Engineer: What is the target, and where does the binder sit?

Analyst: It is a four-helix bundle protein from the Microgenomates group, possibly one domain of a larger chain. A nanobody sits against its helices, on a surface mixing charged and hydrophobic side chains.

Engineer: The target sequence is: MIKNIDLVLDISVNLARVSDWVLSKSQHKQQRMDQFLKETEGFLLNLSTRTVPSRFQPTLRHFQKEFQQLLDEKNETNKNDWAEKALTWANILQHRAKFA

The starting nanobody is: QVKLQESGGGLVQPGGSLRLSCASSVPISSFFYMGWYRQAPGKQRELVAGIKSSGRTFYADSVKGRFTISRDDAKNTVFLQMNSLTTEDTAVYYCNAESSEGRIFEEYWGQGTQVTVSS

Computed backbone of the complex, before any changes:
Amino acid sequence: MIKNIDLVLDISVNLARVSDWVLSKSQHKQQRMDQFLKETEGFLLNLSTRTVPSRFQPTLRHFQKEFQQLLDEKNETNKNDWAEKALTWANILQHRAKFA
Amino acid sequence: QVKLQESGGGLVQPGGSLRLSCASSVPISSFFYMGWYRQAPGKQRELVAGIKSSGRTFYADSVKGRFTISRDDAKNTVFLQMNSLTTEDTAVYYCNAESSEGRIFEEYWGQGTQVTVSS
């Protein structure tokens, strides 16, 4: 298993958790979500395309763009739609990382 | 029932240090996330630091560089080392954990330990 693929799986877990927390009224879960999103940004910065299998690179490039849109939209879009997008990407990354 | 017990709080002078402990009644390997929150009188509870089962850590900007979170799985304990304390760090500090048992996530809180930074 390649080290950077493990990091993609960590991102997948983060996205799954934030998709749940974004719907919560609890302030401490909102604060935790912000930290997990910051961590995911850091993981993506470290995941330059040079270190993943070439067949996974299109997925990573697509996610990098979509994740930036998720961050930009967090406070401006319907929370259910935001949660659905985040969870969808958690599932895509988990599935495709396994087959890369 | 899972129980979290904080210890190590107390009175300390500015510039001093304290080490908080959060002991768990169950293996901390069963938690996806453990963290420290704090609440000063009249303020909202705020995130201080967190640690994931992977060992990755988070810090609030206000404590970064001064506080260190760590875990000892053999002792079922998470620690918060607090250095260079200021009066703004005065608060009740709460341990928090979230389990990752299957697809069910349950959250636990300790009862809190008081940290007072005063001349």

What holds them together?

Analyst: All structures and binding outcomes here are computed estimates, not measurements. With each chain numbered sequentially, the binder's CDR1 lies on target Val13, Arg17, Arg32 and Phe36, CDR2 reaches Glu39, and CDR3 meets both arginines. Its framework touches target Gln27, His28 and Gln31.

Engineer: The starting nanobody is our working design. Does Phe32Pro weaken or strengthen binding?

Analyst: It weakens predicted binding. The binder's Phe32, in CDR1, rests on target Val13, Arg17 and Phe36. The proline variant has no reliable pose, but proline restricts the backbone and may distort the loop.

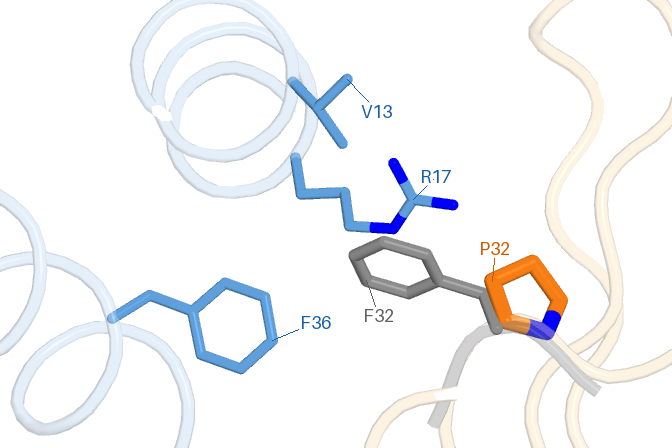
Phe32Pro beside target Val13, Arg17 and Phe36, with the old side chain gray, the new one orange and target residues blue. Here and below, any dashes link polar atoms that lie close in one sampled model; the text counts only contacts that most of the models share.

Engineer: Does Phe32Tyr+Phe105Trp strengthen binding?

Analyst: No, predicted binding stays about the same. Tyr32 keeps target Val13 and Phe36, loses Arg17 and hydrogen-bonds to Asn14. In CDR3, Trp105 lies against target Arg17 as phenylalanine does. Their separate effects are unknown, and neither is kept.

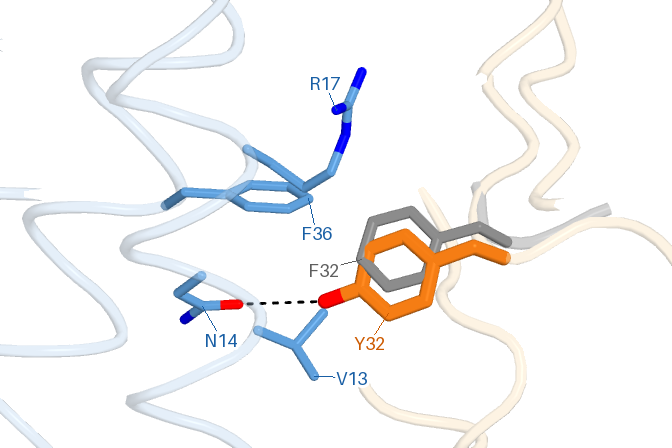
Phe32Tyr with target Val13, Asn14, Arg17 and Phe36.

Engineer: Does Glu98Trp push affinity up or down?

Analyst: Far down, in the prediction. Glu98 in CDR3 forms salt bridges with target Arg17 and Arg32. The variant cannot be placed confidently, but a bulky, neutral ring would presumably leave those positive charges without their shared partner.

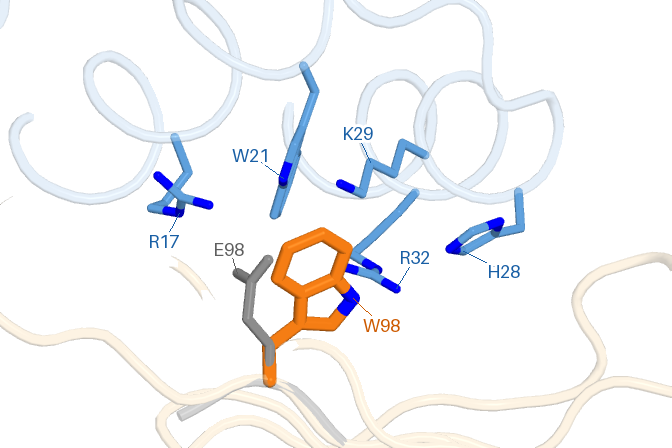
Glu98Trp laid onto the earlier pose, near target Arg17, Trp21 and Arg32.

Engineer: Is binding weaker or stronger with Lys52Arg?

Analyst: Weaker, as modelled. Lys52 in CDR2 hydrogen-bonds to target Asn14, lies on Phe36 and pairs with Glu39. Arginine keeps the charge, so its broader tip may fit poorly, though the new pose is too uncertain to tell.

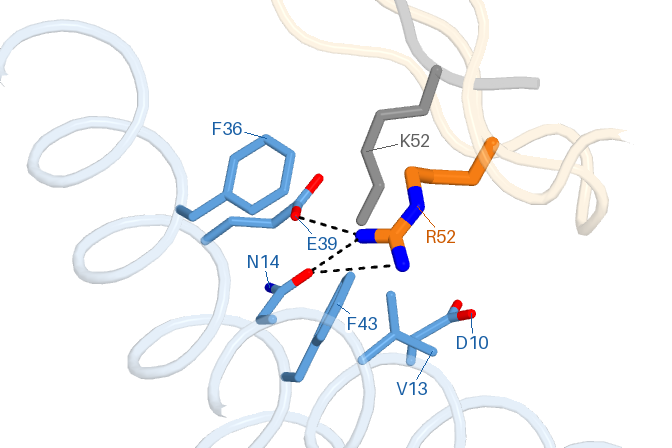
Lys52Arg with target Asn14, Phe36 and Glu39.

Engineer: Does Phe58Tyr+Glu98Leu improve binding?

Analyst: No, predicted binding gets much weaker, with no dependable pose. Phe58 in CDR2 covers target Gln35, Phe36 and Glu39, while Glu98 pairs with the arginines. Losing that acid again is a plausible cause, but this round cannot separate it from the added hydroxyl.

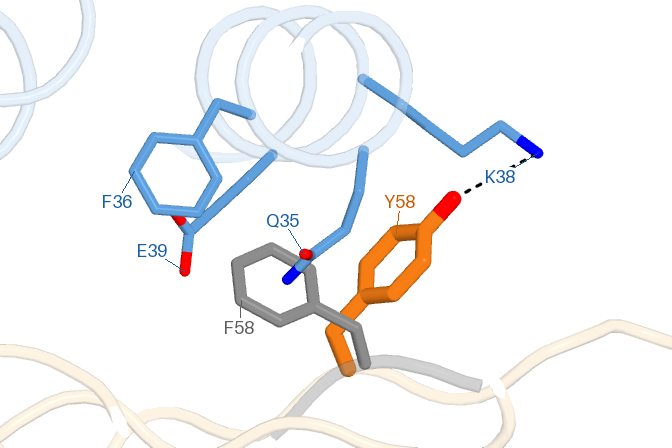
Phe58Tyr with target Gln35, Phe36 and Glu39.

Engineer: Which way does Tyr33Phe+Arg56Leu move affinity?

Analyst: Down, by the prediction. Tyr33 in CDR1 leans on target Arg32, and Arg56 in CDR2 on target Phe43. One loses a hydroxyl, the other a charge near an acidic patch. Without a trustworthy pose, either could be responsible.

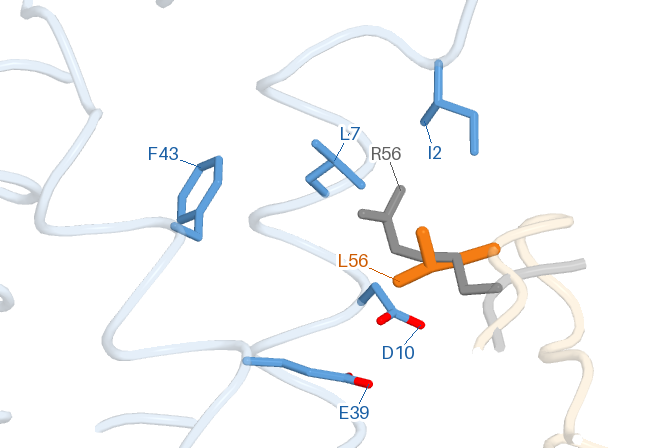
Arg56Leu with target Asp10, Glu39 and Phe43.

Engineer: Does Tyr33Lys+Glu98Ser weaken or strengthen binding?

Analyst: It sharply weakens computed binding, and no clear pose emerges. The pair replaces the ring on target Arg32 with a positive charge and removes the acid bridging Arg17 and Arg32. Together they probably make the binder too positive here.

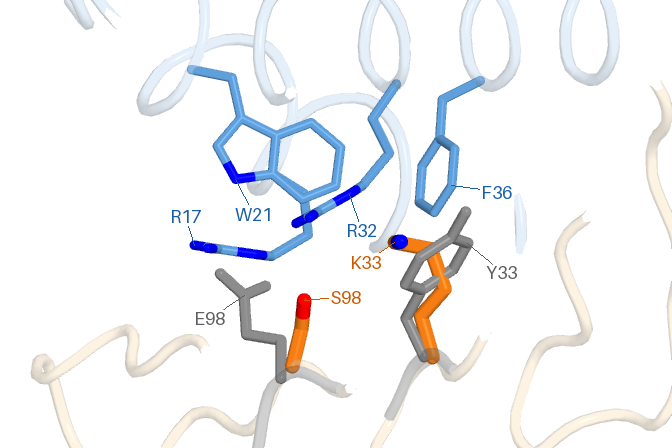
Tyr33Lys+Glu98Ser laid onto the earlier pose, near target Arg17, Arg32 and Phe36.

Engineer: Does Phe105Gln+Glu107Arg tighten binding?

Analyst: No, it is predicted to be far weaker. In CDR3, Phe105 covers target Arg17, while Glu107 hydrogen-bonds to target His28 and pairs with Arg32. The new pose is unresolved, but the lost ring and a charge reversed beside an arginine could each hurt.

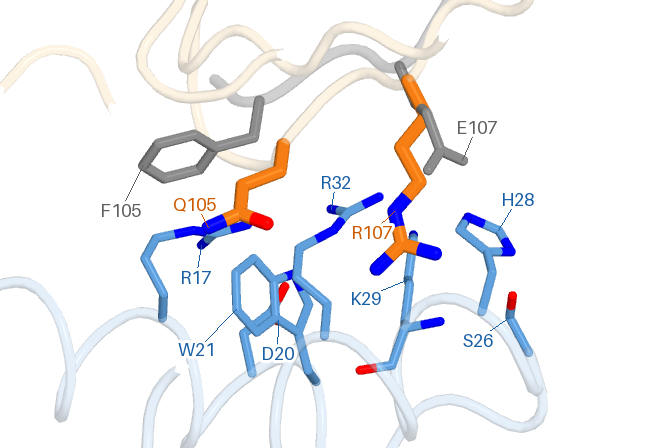
Phe105Gln+Glu107Arg laid onto the earlier pose, near target Arg17, His28 and Arg32.

Engineer: What is your view of Tyr33Arg+Asn96Trp: affinity up or down?

Analyst: Down, as computed. Both original residues touch target Arg32, Tyr33 by packing and CDR3's Asn96 through a hydrogen bond. Charge repulsion or crowding might explain it, though the variant has no convincing pose.

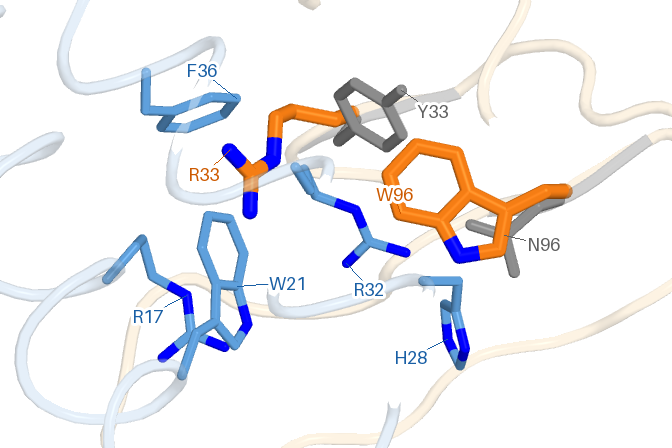
Tyr33Arg+Asn96Trp laid onto the earlier pose, near target Arg17, His28 and Arg32.

Engineer: Does Phe32Gln weaken or strengthen binding?

Analyst: Neither; predicted binding is steady. Glutamine stays against target Arg17 but gives up Val13 and Phe36. That suggests the ring is dispensable here, and that proline's problem is its backbone. The working design is still the starting one.

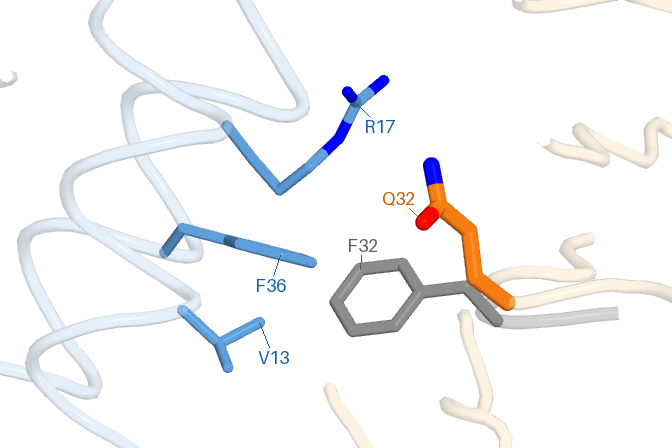
Phe32Gln with target Val13, Arg17 and Phe36.

Engineer: Does Arg103Leu strengthen binding?

Analyst: Yes, it strengthens predicted binding. Arg103 in CDR3 has no stable contact, whereas leucine settles onto target Ala90, Asn91 and Gln94, where a compact hydrophobic side chain can plausibly bury itself. The pose shifts: binder Phe105 gains target Val13 and Arg56 gains Glu39, while framework hydrogen bonds to target His28 and Gln31 are lost. Leu103 joins the working design.

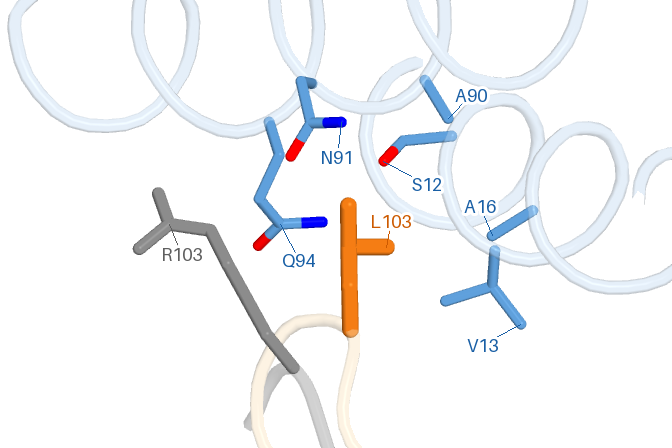
Arg103Leu with the old binder laid onto the new pose, near target Ala90, Asn91 and Gln94.

Engineer: Does Gly102Asp+Ile104Val push affinity up or down?

Analyst: Up, in the model. Gly102 only grazes target Val13 and Gln94, while aspartate forms a salt bridge with target Lys98. Position 104 has no lasting contact either way. Binder Leu103 also reaches target Val13 and Ala16, though Glu107 loses its bridge to target Arg32. The new charge pair is an attractive explanation, but neither substitution is tried alone. Both are carried forward.

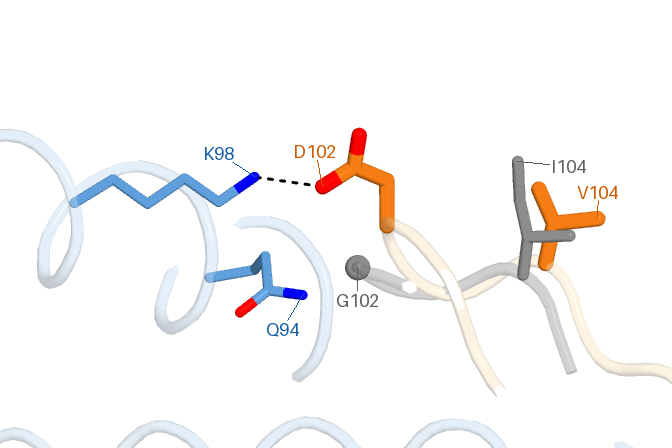
Gly102Asp+Ile104Val with target Gln94 and Lys98.

Engineer: Does the reversal, Leu103Arg, weaken or strengthen binding?

Analyst: It greatly weakens predicted binding. Leucine's packing against target Val13, Ala16, Ala90, Asn91 and Gln94 disappears, and arginine finds no steady partner. Some starting contacts return, such as binder Tyr37's hydrogen bond to target His28. A long, charged side chain apparently cannot use this patch.

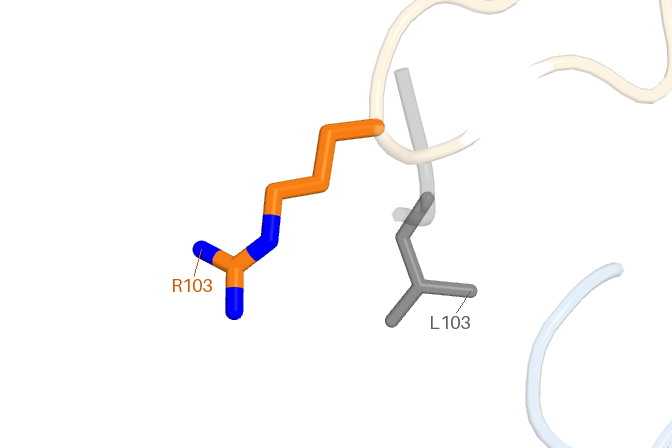
Leu103Arg with the old binder laid onto the new pose and no target residue close enough to draw.

Engineer: Does Tyr33Asp make binding stronger?

Analyst: No, much weaker in the prediction. Tyr33 now lies against both Arg32 and Phe36 of the target, and the aspartate variant has no credible pose. An acid might seem suited to arginine, but this short one probably cannot replace the ring's packing.

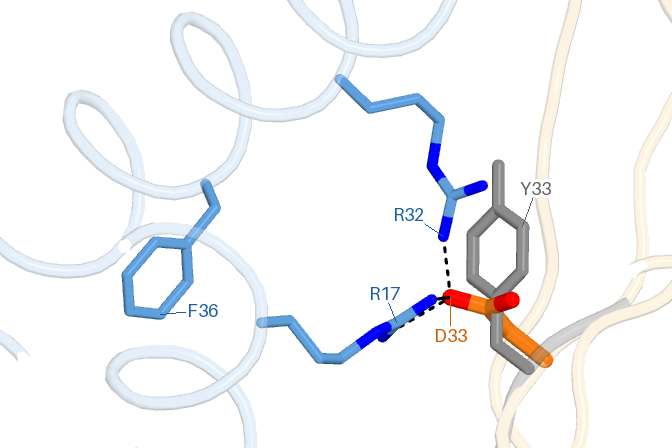
Tyr33Asp with target Arg17, Arg32 and Phe36.

Engineer: Would Leu103Gly send affinity up or down?

Analyst: Down, as modelled, though less than with arginine. Glycine loses the whole patch around target Ala90, and binder Lys52 stops packing against target Glu39. Simply lacking arginine is therefore not enough; leucine's own packing seems to matter.

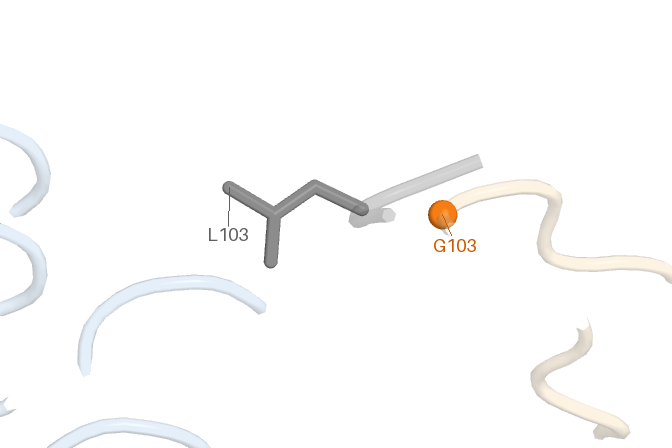
Leu103Gly with the old binder laid onto the new pose and no target residue near enough to show.

Engineer: Is binding weaker or stronger with Tyr33Glu?

Analyst: Far weaker, by the prediction. Glutamate forms salt bridges with target Arg17 and Arg32, but tyrosine's packing on Arg32 and Phe36 is gone. Binder Phe32 also loses target Phe36, and binder Lys52 loses its hydrogen bond to Asn14 and sits near the like-charged Arg32. The salt bridges seem a poor trade for the ring.

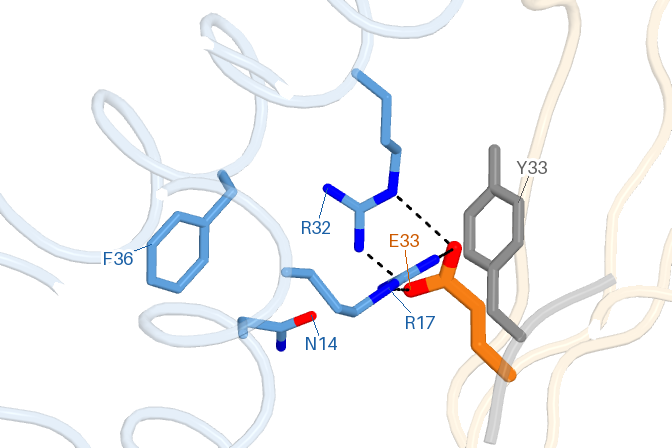
Tyr33Glu with target Asn14, Arg17, Arg32 and Phe36.

Engineer: Does Phe32Leu strengthen binding?

Analyst: No, computed binding is about the same. Leucine keeps target Val13 and Arg17 but not Phe36. Elsewhere, binder Asn96 gains a hydrogen bond to target Arg32 while Glu98 loses its salt bridge there. The changes may offset each other, and Phe32 stays.

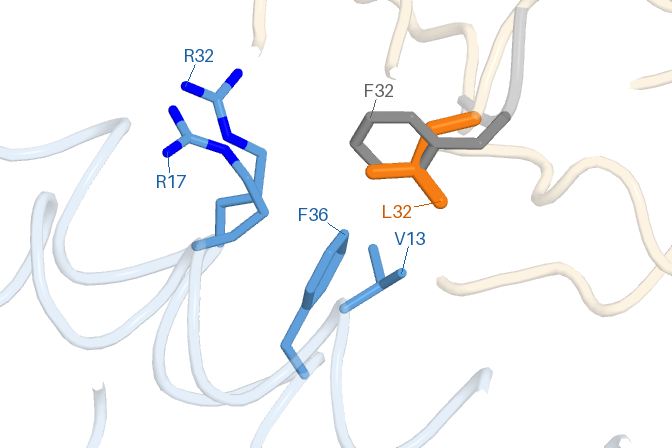
Phe32Leu with target Val13, Arg17, Arg32 and Phe36.

Engineer: Does Arg56His move affinity up or down?

Analyst: Neither direction, the prediction suggests. Arg56 now pairs with target Asp10 and Glu39 and touches Phe43, while histidine only rests on Glu39. Binder Ser54 gains a hydrogen bond to target Glu39, and Glu107 regains target Arg32, which may compensate. The working design keeps Arg56.

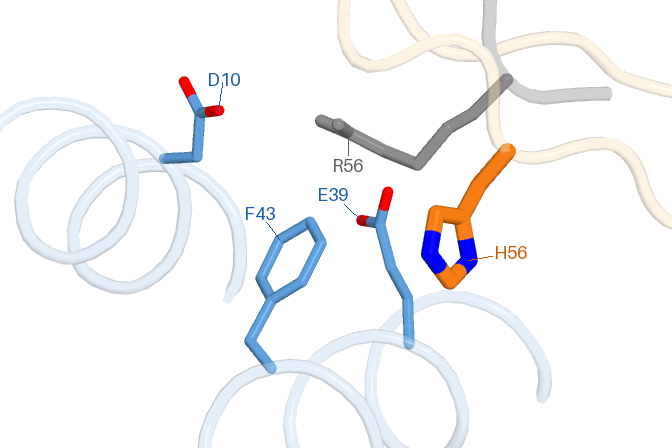
Arg56His with target Asp10, Glu39 and Phe43.

Engineer: Does Phe32Tyr on its own weaken or strengthen binding?

Analyst: It strengthens predicted binding and is kept. Tyrosine preserves the ring's packing on target Val13 and Phe36 and adds hydrogen bonds to Arg17 and Arg32, which probably explains the gain. In the earlier round it bonds to target Asn14 instead, so the different outcome could reflect the shifted pose or the absence of Trp105.

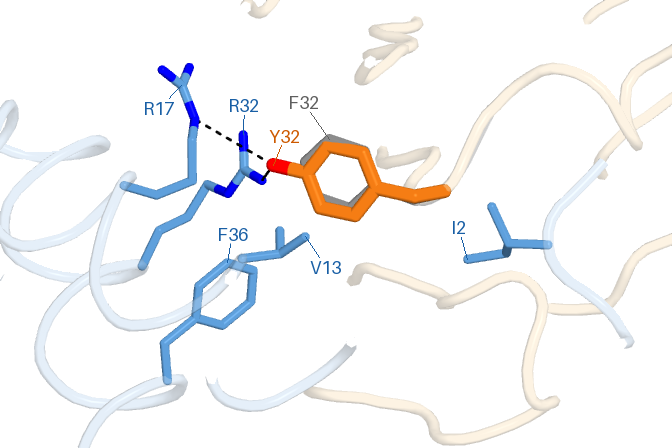
Phe32Tyr with target Val13, Arg17, Arg32 and Phe36.

Engineer: Which design is best overall?

Analyst: The one carrying Phe32Tyr+Gly102Asp+Arg103Leu+Ile104Val. It is predicted to bind far better than the start, with a confidently modelled interface.

Its sequence is: QVKLQESGGGLVQPGGSLRLSCASSVPISSFYYMGWYRQAPGKQRELVAGIKSSGRTFYADSVKGRFTISRDDAKNTVFLQMNSLTTEDTAVYYCNAESSEDLVFEEYWGQGTQVTVSS

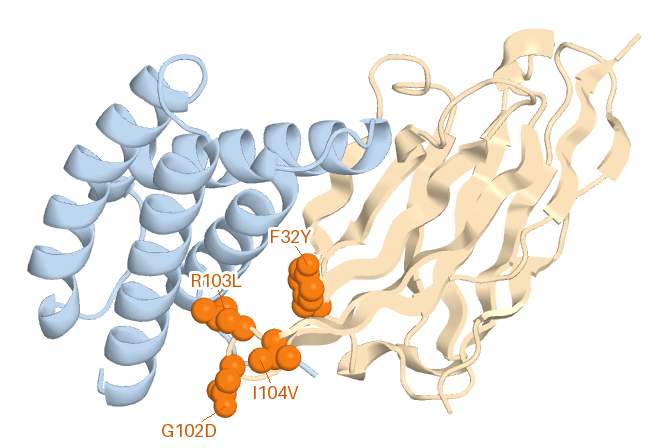
The whole final complex, with the target pale blue, the binder pale orange and side chains that differ from the start as orange spheres.

Engineer: So what does this target want from a binder?

Analyst: The predictions favor a hydrophobic anchor, leucine at binder position 103, against target Val13, Ala16, Ala90, Asn91 and Gln94. Beside it, Asp102 pairs with target Lys98, although its benefit is seen only together with Val104.

Around target Arg17, Arg32 and Phe36, they favor an acid at binder position 98 and tyrosines at 32 and 33. Position 32 tolerates glutamine or leucine, but tyrosine offers both packing and hydrogen bonds. The binder's Lys52 suits target Asn14 and Glu39, while position 56 also accepts histidine. Its Phe58, Phe105 and Glu107 and the framework contacts complete the interface, though none is tested alone.

The predictions argue against proline at 32, arginine at 52, tryptophan at 98, and arginine or glycine at 103. Combinations adding positive charge near the target's arginines also fare badly. So does an acid replacing the ring at 33, even when it makes salt bridges.